The target is a teneurin NHL domain-containing protein from a bacterium of the FCB group, and the sequence here may be a single domain of it.

Target sequence: MVFLVREGVLFVVDSGNHRIRTIEADTIRIVAGNGTDGYSGDGGPATDASLNGPMAVYVDHDGNVYFADTDNHRIRRLEAESGIVITVAGSGRSGQCRVDIPATKSKRQQF

Starting minibinder, 71 residues: EDDARDLGRNPGDLVRAVNFSDRPETPAQIEALFPSGYRALSPSFDPPVRLPDGRYLFTFTFRPRRRRRRR

Predicted structure:
């Protein structure tokens, strides 16, 4: 299922609750974050992952969601079909690298 | 619904929402996306940004309010 299938999807960056949500078709869903600040969960369900102050969301044409996991100093990606989160840039230190090529490959990708 | 239960739990919390659309949406069109059981209070809309892929990015900030709670 591609996340970016329909126009009219709102992505809610709930930074203070350390979650990313969507609003679509009269439904609010959590798509990333377990509500606890921290860094965890790469390679597993994004809803089980700890985020820290997530900001800035970009959704590509395949429906994958990139977000700045700001206080973890990382860019992470939510896979559209699997719901798995990975880190695609940054090492957890201030001044992390930018996302210009996939330097890390997702583990557990489902096809 | 459970996925929304902690959004707006603390009145006055300010959250940011974004929308990606193939067309330039208006604030009224974005507000219409909110579910009937939930309200976005005091929304503040940023000017839309045209993305390199041709879509529009709409960013706005609001205070969420739940209409109803279940146990």
């Amino acid at each position: 299922m591609v996340f970016l299938v329909r126009e009219g999807v709102l992505f809610v960056v709930d930074s203070g609750n350390h979650r990313i949500r969507t609003i679509e078709a009269d439904t609010i869903r959590i798509v990333a974050g377990n509500g606890t600040d921290g860094y965890s969960g790469d390679g597993g369900p994004a809803t089980d992952a700890s985020l820290n102050g997530p900001m800035a969301v970009y959704v590509d044409h395949d429906g994958n969601v990139y977000f700045a996991d700001t206080d973890n100093h990382r860019i992470r990606r939510l896979e559209a079909e699997s719901g798995i989160v990975i880190t695609v840039a940054g090492s957890g230190r201030s001044g992390q690298c930018r996302v210009d090529i996939p330097a890390t490959k997702s583990k557990r990708q489902q096809f | 619904e459970d996925d929304a239960r902690d959004l707006g739990r603390n009145p006055g919390d300010l959250v940011r929402a974004v929308n990606f659309s193939d067309r330039p949406e208006t604030p009224a069109q974005i507000e219409a996306l909110f579910p009937s059981g939930y309200r976005a209070l005091s929304p503040s809309f940023d000017p839309p940004v045209r993305l390199p892929d041709g879509r529009y990015l709409f960013t706005f900030t609001f205070r969420p309010r739940r209409r109803r709670r279940r146990r």

The site considered here consists of strands, loops and a short helical turn, spanning roughly target Val5 to Ile30 and Met55 to His61. Every structure and outcome below is computed, with designs judged at the predicted interface, and nothing is measured. All mutations are in the binder. Each mutant is made from, and compared with, the best design so far, called the template.

Q: L7Y/R9Y/Y38R: keep or toss, on predicted binding?

A: Toss; predicted binding worsens. Two loop positions become aromatic, while a third trades its ring for a positive charge. Neither template nor mutant has a reliable pose, so contacts cannot explain the drop.

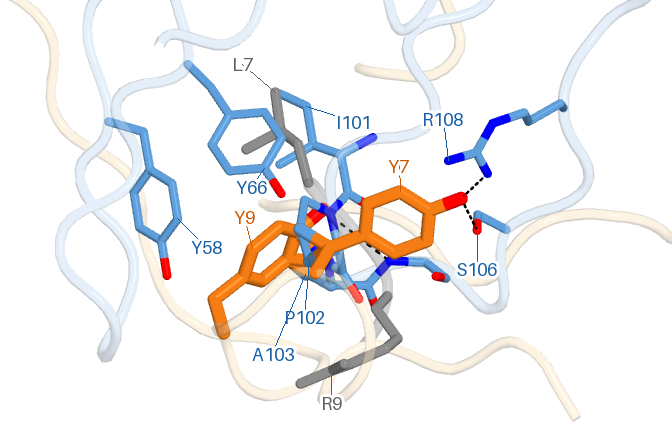
L7Y/R9Y near target Tyr58, Tyr66 and Arg108, with the old binder laid onto the new pose (old side chains gray, new ones orange, target residues blue). These views use one predicted model apiece and draw its polar contacts as dashes; the text goes by what most predictions agree on, which may be fewer bonds.

Q: With A4R, would the binder be expected to hold the target more firmly?

A: No, about as firmly as before, so the template stays. A long, charged side chain in this loop leaves the binder's placement uncertain.

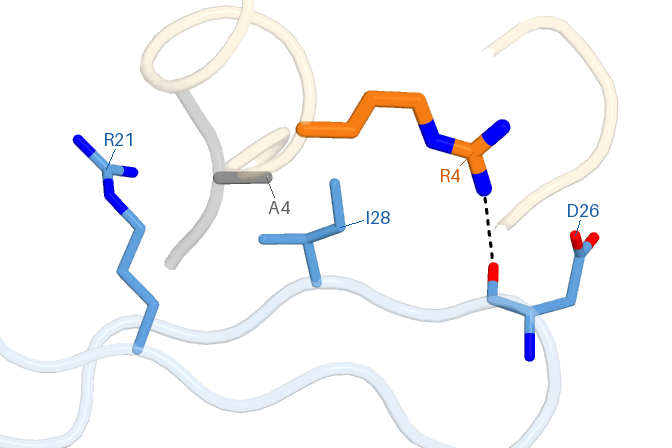
A4R with target Arg21, Asp26 and Ile28.

Q: Does R16Y/V18N/D22S reduce predicted affinity?

A: Yes, it does. The first strand loses a charge and a strand-friendly valine, and the following loop loses an acid. With no trustworthy pose, the cause remains open.

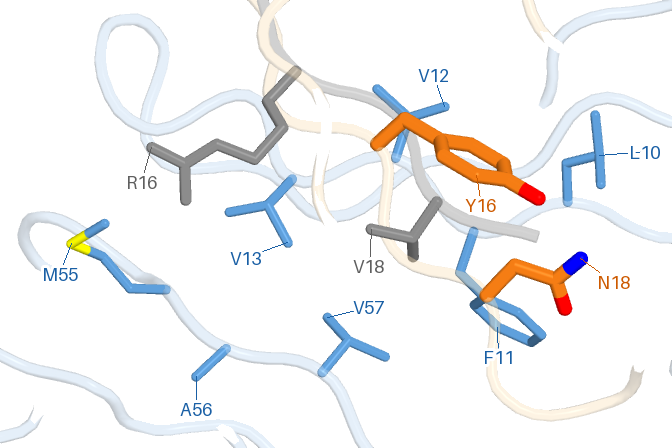
R16Y/V18N beside target Leu10 to Val13 and Met55 to Val57.

Q: Does D6W lower the modelled affinity?

A: Yes, it seems to decrease. A large aromatic replaces a small loop acid, but the binder still finds no definite position.

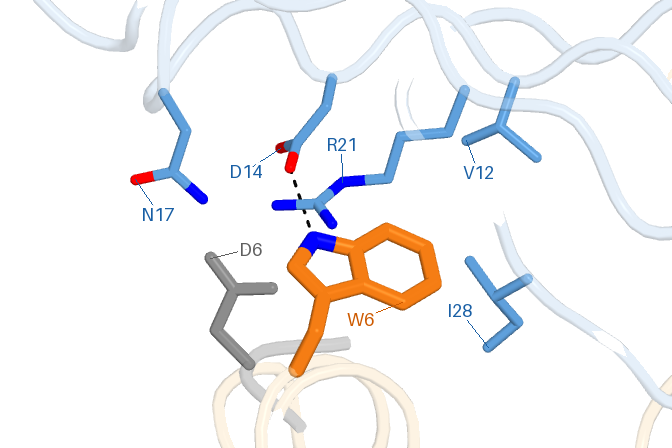
D6W near target Val12, Asp14 and Arg21, with the old binder laid onto the new pose.

Q: Is L14R/S21A predicted to bind worse than the template?

A: No, better, and it becomes the template. A credible pose appears, with the binder's first strand lying against the target. Neither Arg14, in a loop, nor Ala21, in that strand, makes lasting target contact, so the benefit may be indirect.

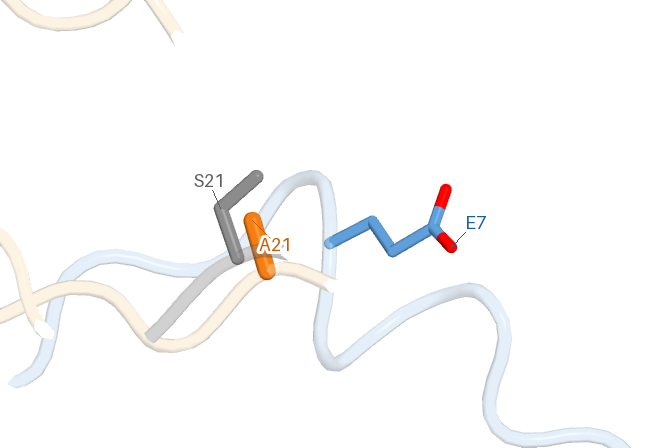
S21A beside target Glu7.

Q: Which way does predicted affinity move with D22E/Y38L?

A: Sharply downward, and the pose becomes unreliable. Binder Asp22 has no stable partner, but loop residue Tyr38 rests against target Ile28. Leucine may cover that hydrophobic side chain less well, though the two mutations cannot be separated.

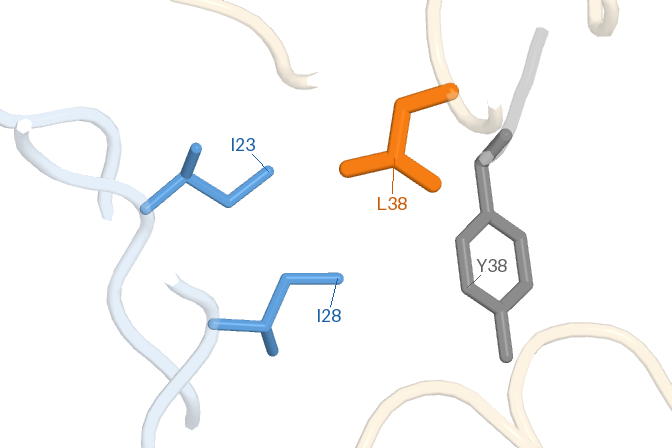
Y38L near target Ile23 and Ile28, with the mutant laid onto the earlier pose.

Q: V15A/F20M/P35A: keep or toss, going by the prediction?

A: Toss; predicted binding is far worse, with no dependable pose. In the template, strand residues Val15 and Phe20 touch target Val12 and Tyr58/Val59 respectively, while loop residue Pro35 meets target Ile23, Asp26 and Ile28. Shrinking or loosening all three plausibly costs too much packing.

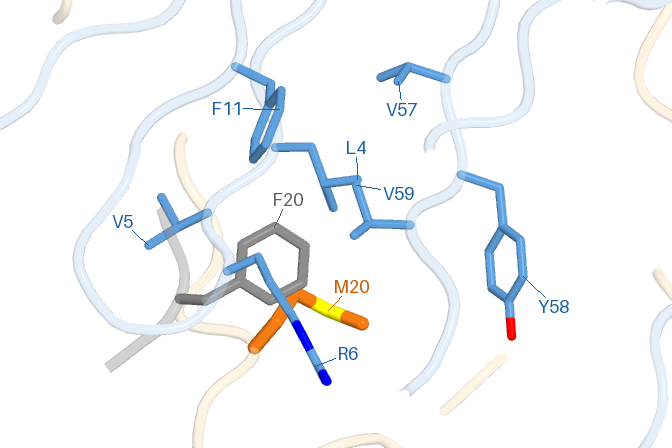
F20M among target Phe11, Val57, Tyr58 and Val59.

Q: Would N19F/F20H give a firmer predicted hold?

A: No, a much weaker one, and the placement becomes uncertain. Phenylalanine cannot reproduce the hydrogen bond from binder Asn19 to the backbone of target Val9. Histidine also puts a more polar ring where Phe20 meets target Tyr58 and Val59. Either could be responsible.

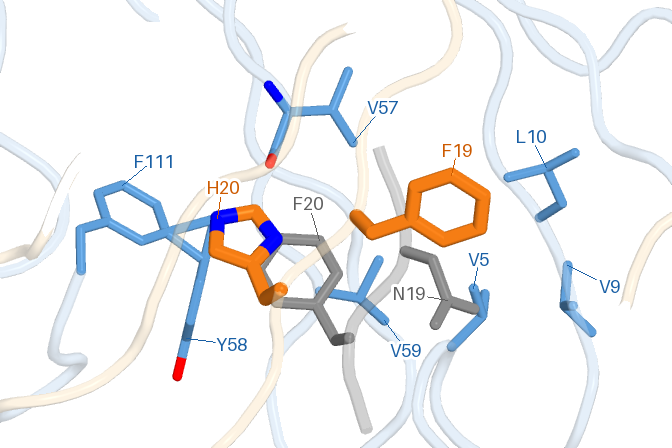
N19F/F20H near target Val9, Leu10, Tyr58 and Val59.

Q: Does D22R reduce computed affinity?

A: No, it raises it, and Arg22 is carried forward. This loop position has no persistent target contact before or after. Elsewhere, binder Ala17 shifts from target Val12 to Leu10, Asn19 trades its hydrogen bond for packing against target Leu10, and Phe20 leaves target Tyr58. Binder Asp13 also nears the like-charged target Asp14, so these mixed changes do not clearly explain the gain.

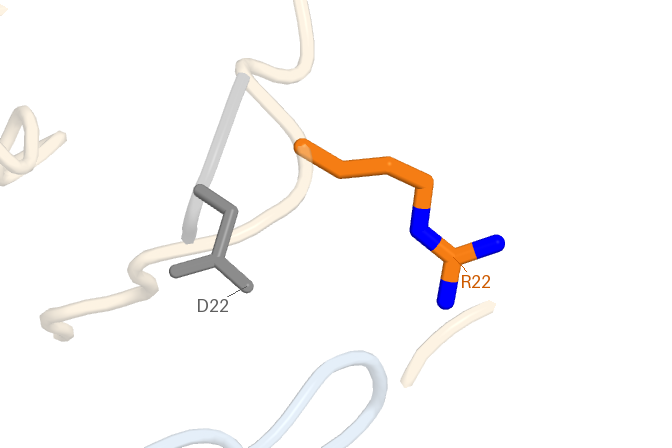
D22R, with the old binder laid onto the new pose and no target residue close enough to draw.

Q: Does D3I/V15F/F20P lower predicted affinity?

A: Yes, it seems to fall steeply, and no convincing pose remains. Binder loop residue Asp3 hydrogen-bonds to the backbone of target Ile30, which an isoleucine side chain cannot do. Phenylalanine may crowd Val15's place beside target Val12 and Asp14. Proline removes the ring touching target Val59 and suits strands poorly.

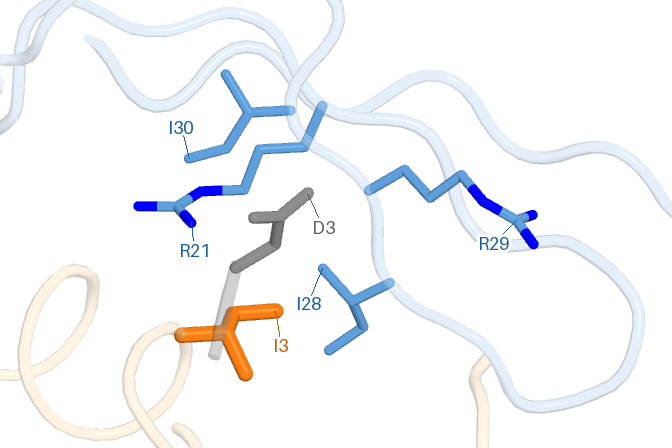
D3I near target Arg21 and Ile28 to Ile30, with the mutant laid onto the earlier pose.

Q: Is A4L expected to bind worse than the template?

A: Yes, far worse, and the pose is no longer credible. Binder Ala4 sits against target Ile28. Leucine suits that partner chemically, but its bulk may not fit this template's loop arrangement.

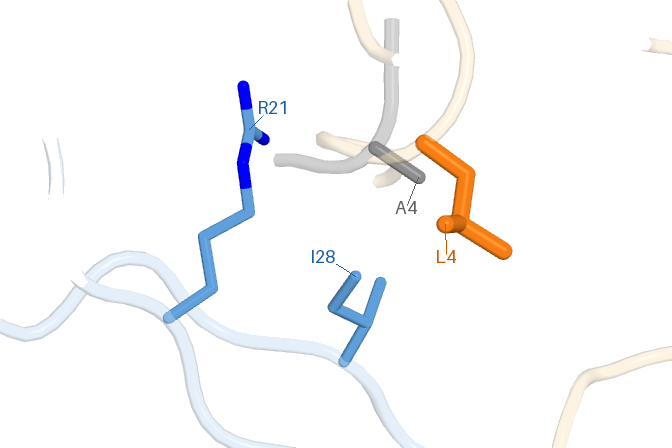
A4L with target Arg21 and Ile28.

Q: Where does modelled affinity go with N19D/F60W?

A: Far down, leaving no reliable pose. Binder strand residues Asn19 and Phe60 both lean on target Leu10. A charge beside that nonpolar side chain could be costly, as could a larger ring.

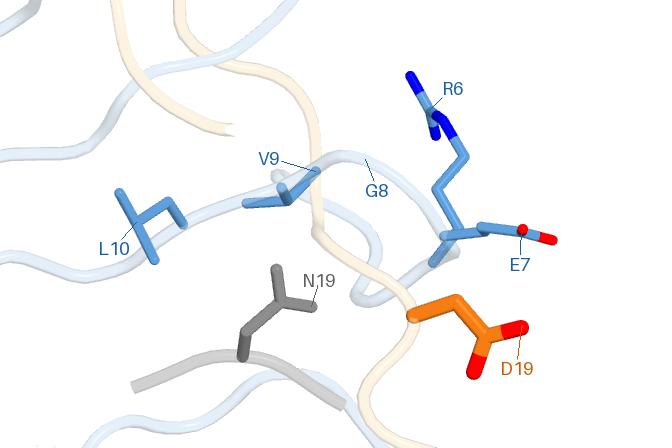
N19D beside target Arg6 to Leu10, with the mutant laid onto the earlier pose.

Q: E25R: keep or toss, as far as predicted binding goes?

A: Keep; predicted binding improves, giving a new template. Binder Glu25 has no regular partner, whereas Arg25 reaches from its loop to hydrogen-bond with the backbone of target Glu7. Binder Asn19 now bonds to the backbone of target Glu7 and Val9, and Asp13 withdraws from target Asp14. A long, positive hydrogen-bond donor probably suits this acidic loop better than another acid does.

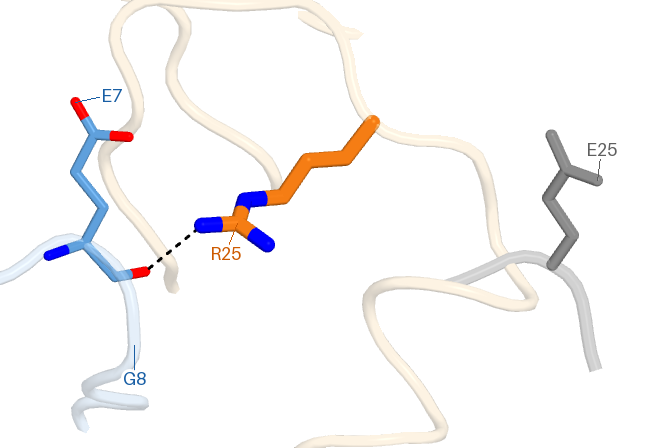
E25R with target Glu7 and Gly8, the old binder laid onto the new pose.

Q: Would L33A be expected to tighten the binder's grip?

A: No, it loosens it. Binder Leu33, in the helix, packs against target Gly8 and Leu10, while alanine only grazes target Leu10, Ile23 and Asp26. Binder Ile30 and Phe34 gain packing, but Phe60 leaves target Leu10 and Ser36 loses its hydrogen bond to target Asp26. A methyl group is probably too small here.

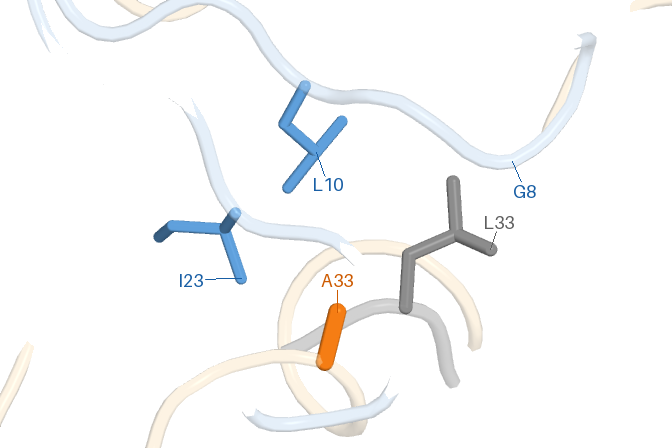
L33A with target Gly8, Leu10 and Ile23.

Q: Does A4L/S44R/F60M reduce predicted affinity?

A: No, it raises it, and all three mutations join the template. Binder Leu4 now spans target Ile23 and Ile28. Met60 gives up Phe60's contact with target Leu10, and position 44 stays uninvolved. Nearby, binder Asp2 forms a salt bridge with target Arg21 as Asp3 lets go of that residue, Leu7 meets target Val12, and the Gly8 backbone bonds to target Asp14. A4L alone did badly on an earlier template, so its value apparently depends on context, perhaps on this loop rearrangement.

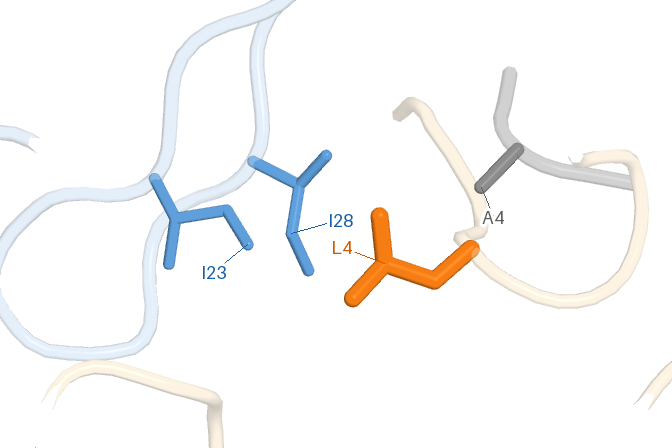
A4L against target Ile23 and Ile28, with the old binder laid onto the new pose.

Q: Does A17L/L33K/R55Q lower computed affinity?

A: Yes, it seems to drop greatly, and the pose becomes doubtful. Binder Ala17 and Leu33 both contact target Leu10, so the mutant brings extra bulk and a charge to a hydrophobic patch. Glutamine may also be too short to keep strand residue Arg55's hydrogen bond to the backbone of target Val59. No single mutation can be blamed.

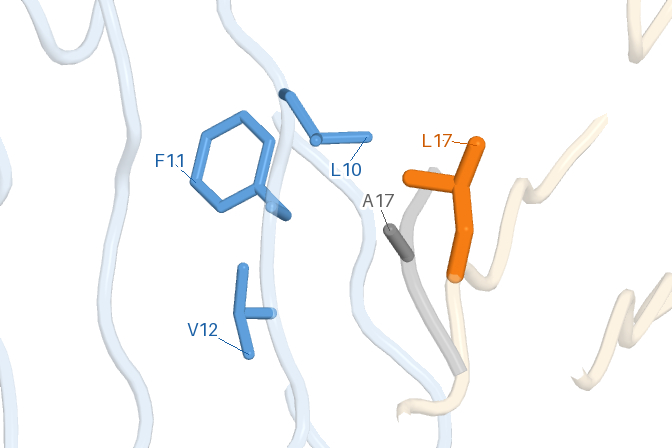
A17L beside target Leu10, Phe11 and Val12.

Q: Is E1Q/R23E/L41G predicted to be a worse binder than the template?

A: No, a better one, and it becomes the template. None of these loop positions touches the target consistently before or after, so contacts do not explain the improvement.

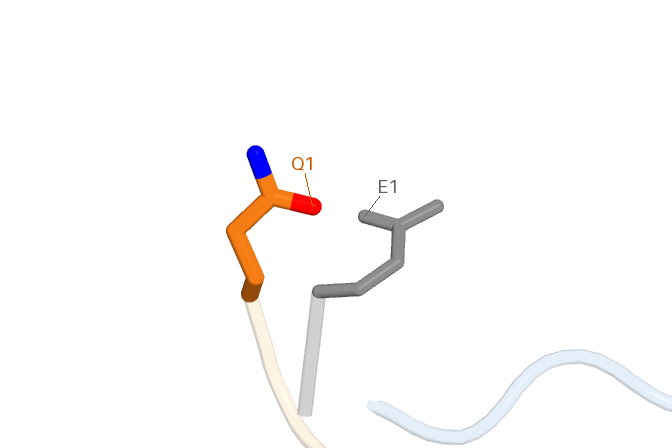
E1Q, with no target residue close enough to draw.

That mutant is the best overall, with a confidently modelled interface and far better predicted binding than the start. It carries E1Q/A4L/L14R/S21A/D22R/R23E/E25R/L41G/S44R/F60M.

Final sequence: QDDLRDLGRNPGDRVRAVNFAREPRTPAQIEALFPSGYRAGSPRFDPPVRLPDGRYLFTMTFRPRRRRRRR

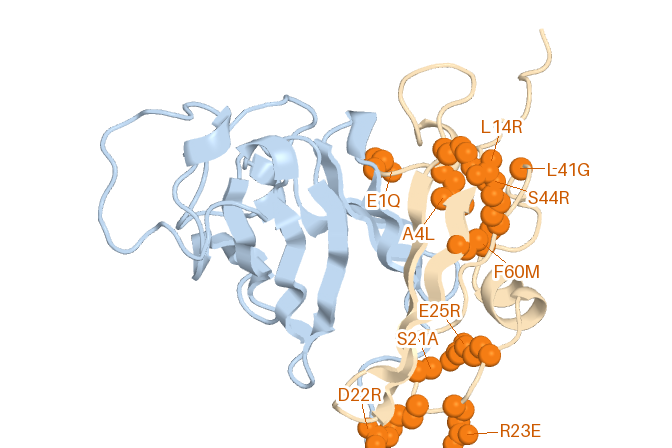
The whole final complex, with the target pale blue, the binder pale orange and side chains that differ from the start as orange spheres.

The predictions favor a binder strand that pairs with the target's, as Arg16 and Val18 do through backbone bonds to target Val13 and Phe11. Around it they favor nonpolar side chains: Phe20 on target Tyr58 and Val59, Leu33 and Phe34 on target Leu10, and Pro35 and, in the right context, Leu4 on target Ile23.

They also favor polar anchors. Binder Asn19 and Arg25 donate hydrogen bonds to the backbone of the target's Glu7 loop, and Arg55 to target Tyr58 and Val59. The binder's opening loop pairs an acid, Asp2, with target Arg21 and bonds to target Asp14 and Asn17.

The predictions argue against shrinking binder Leu33 and against acids at positions 22 and 25, where arginine does better. Replacing Phe20 or Asn19, or adding bulk or charge around target Leu10, also looks risky, although that evidence comes only from combined mutations.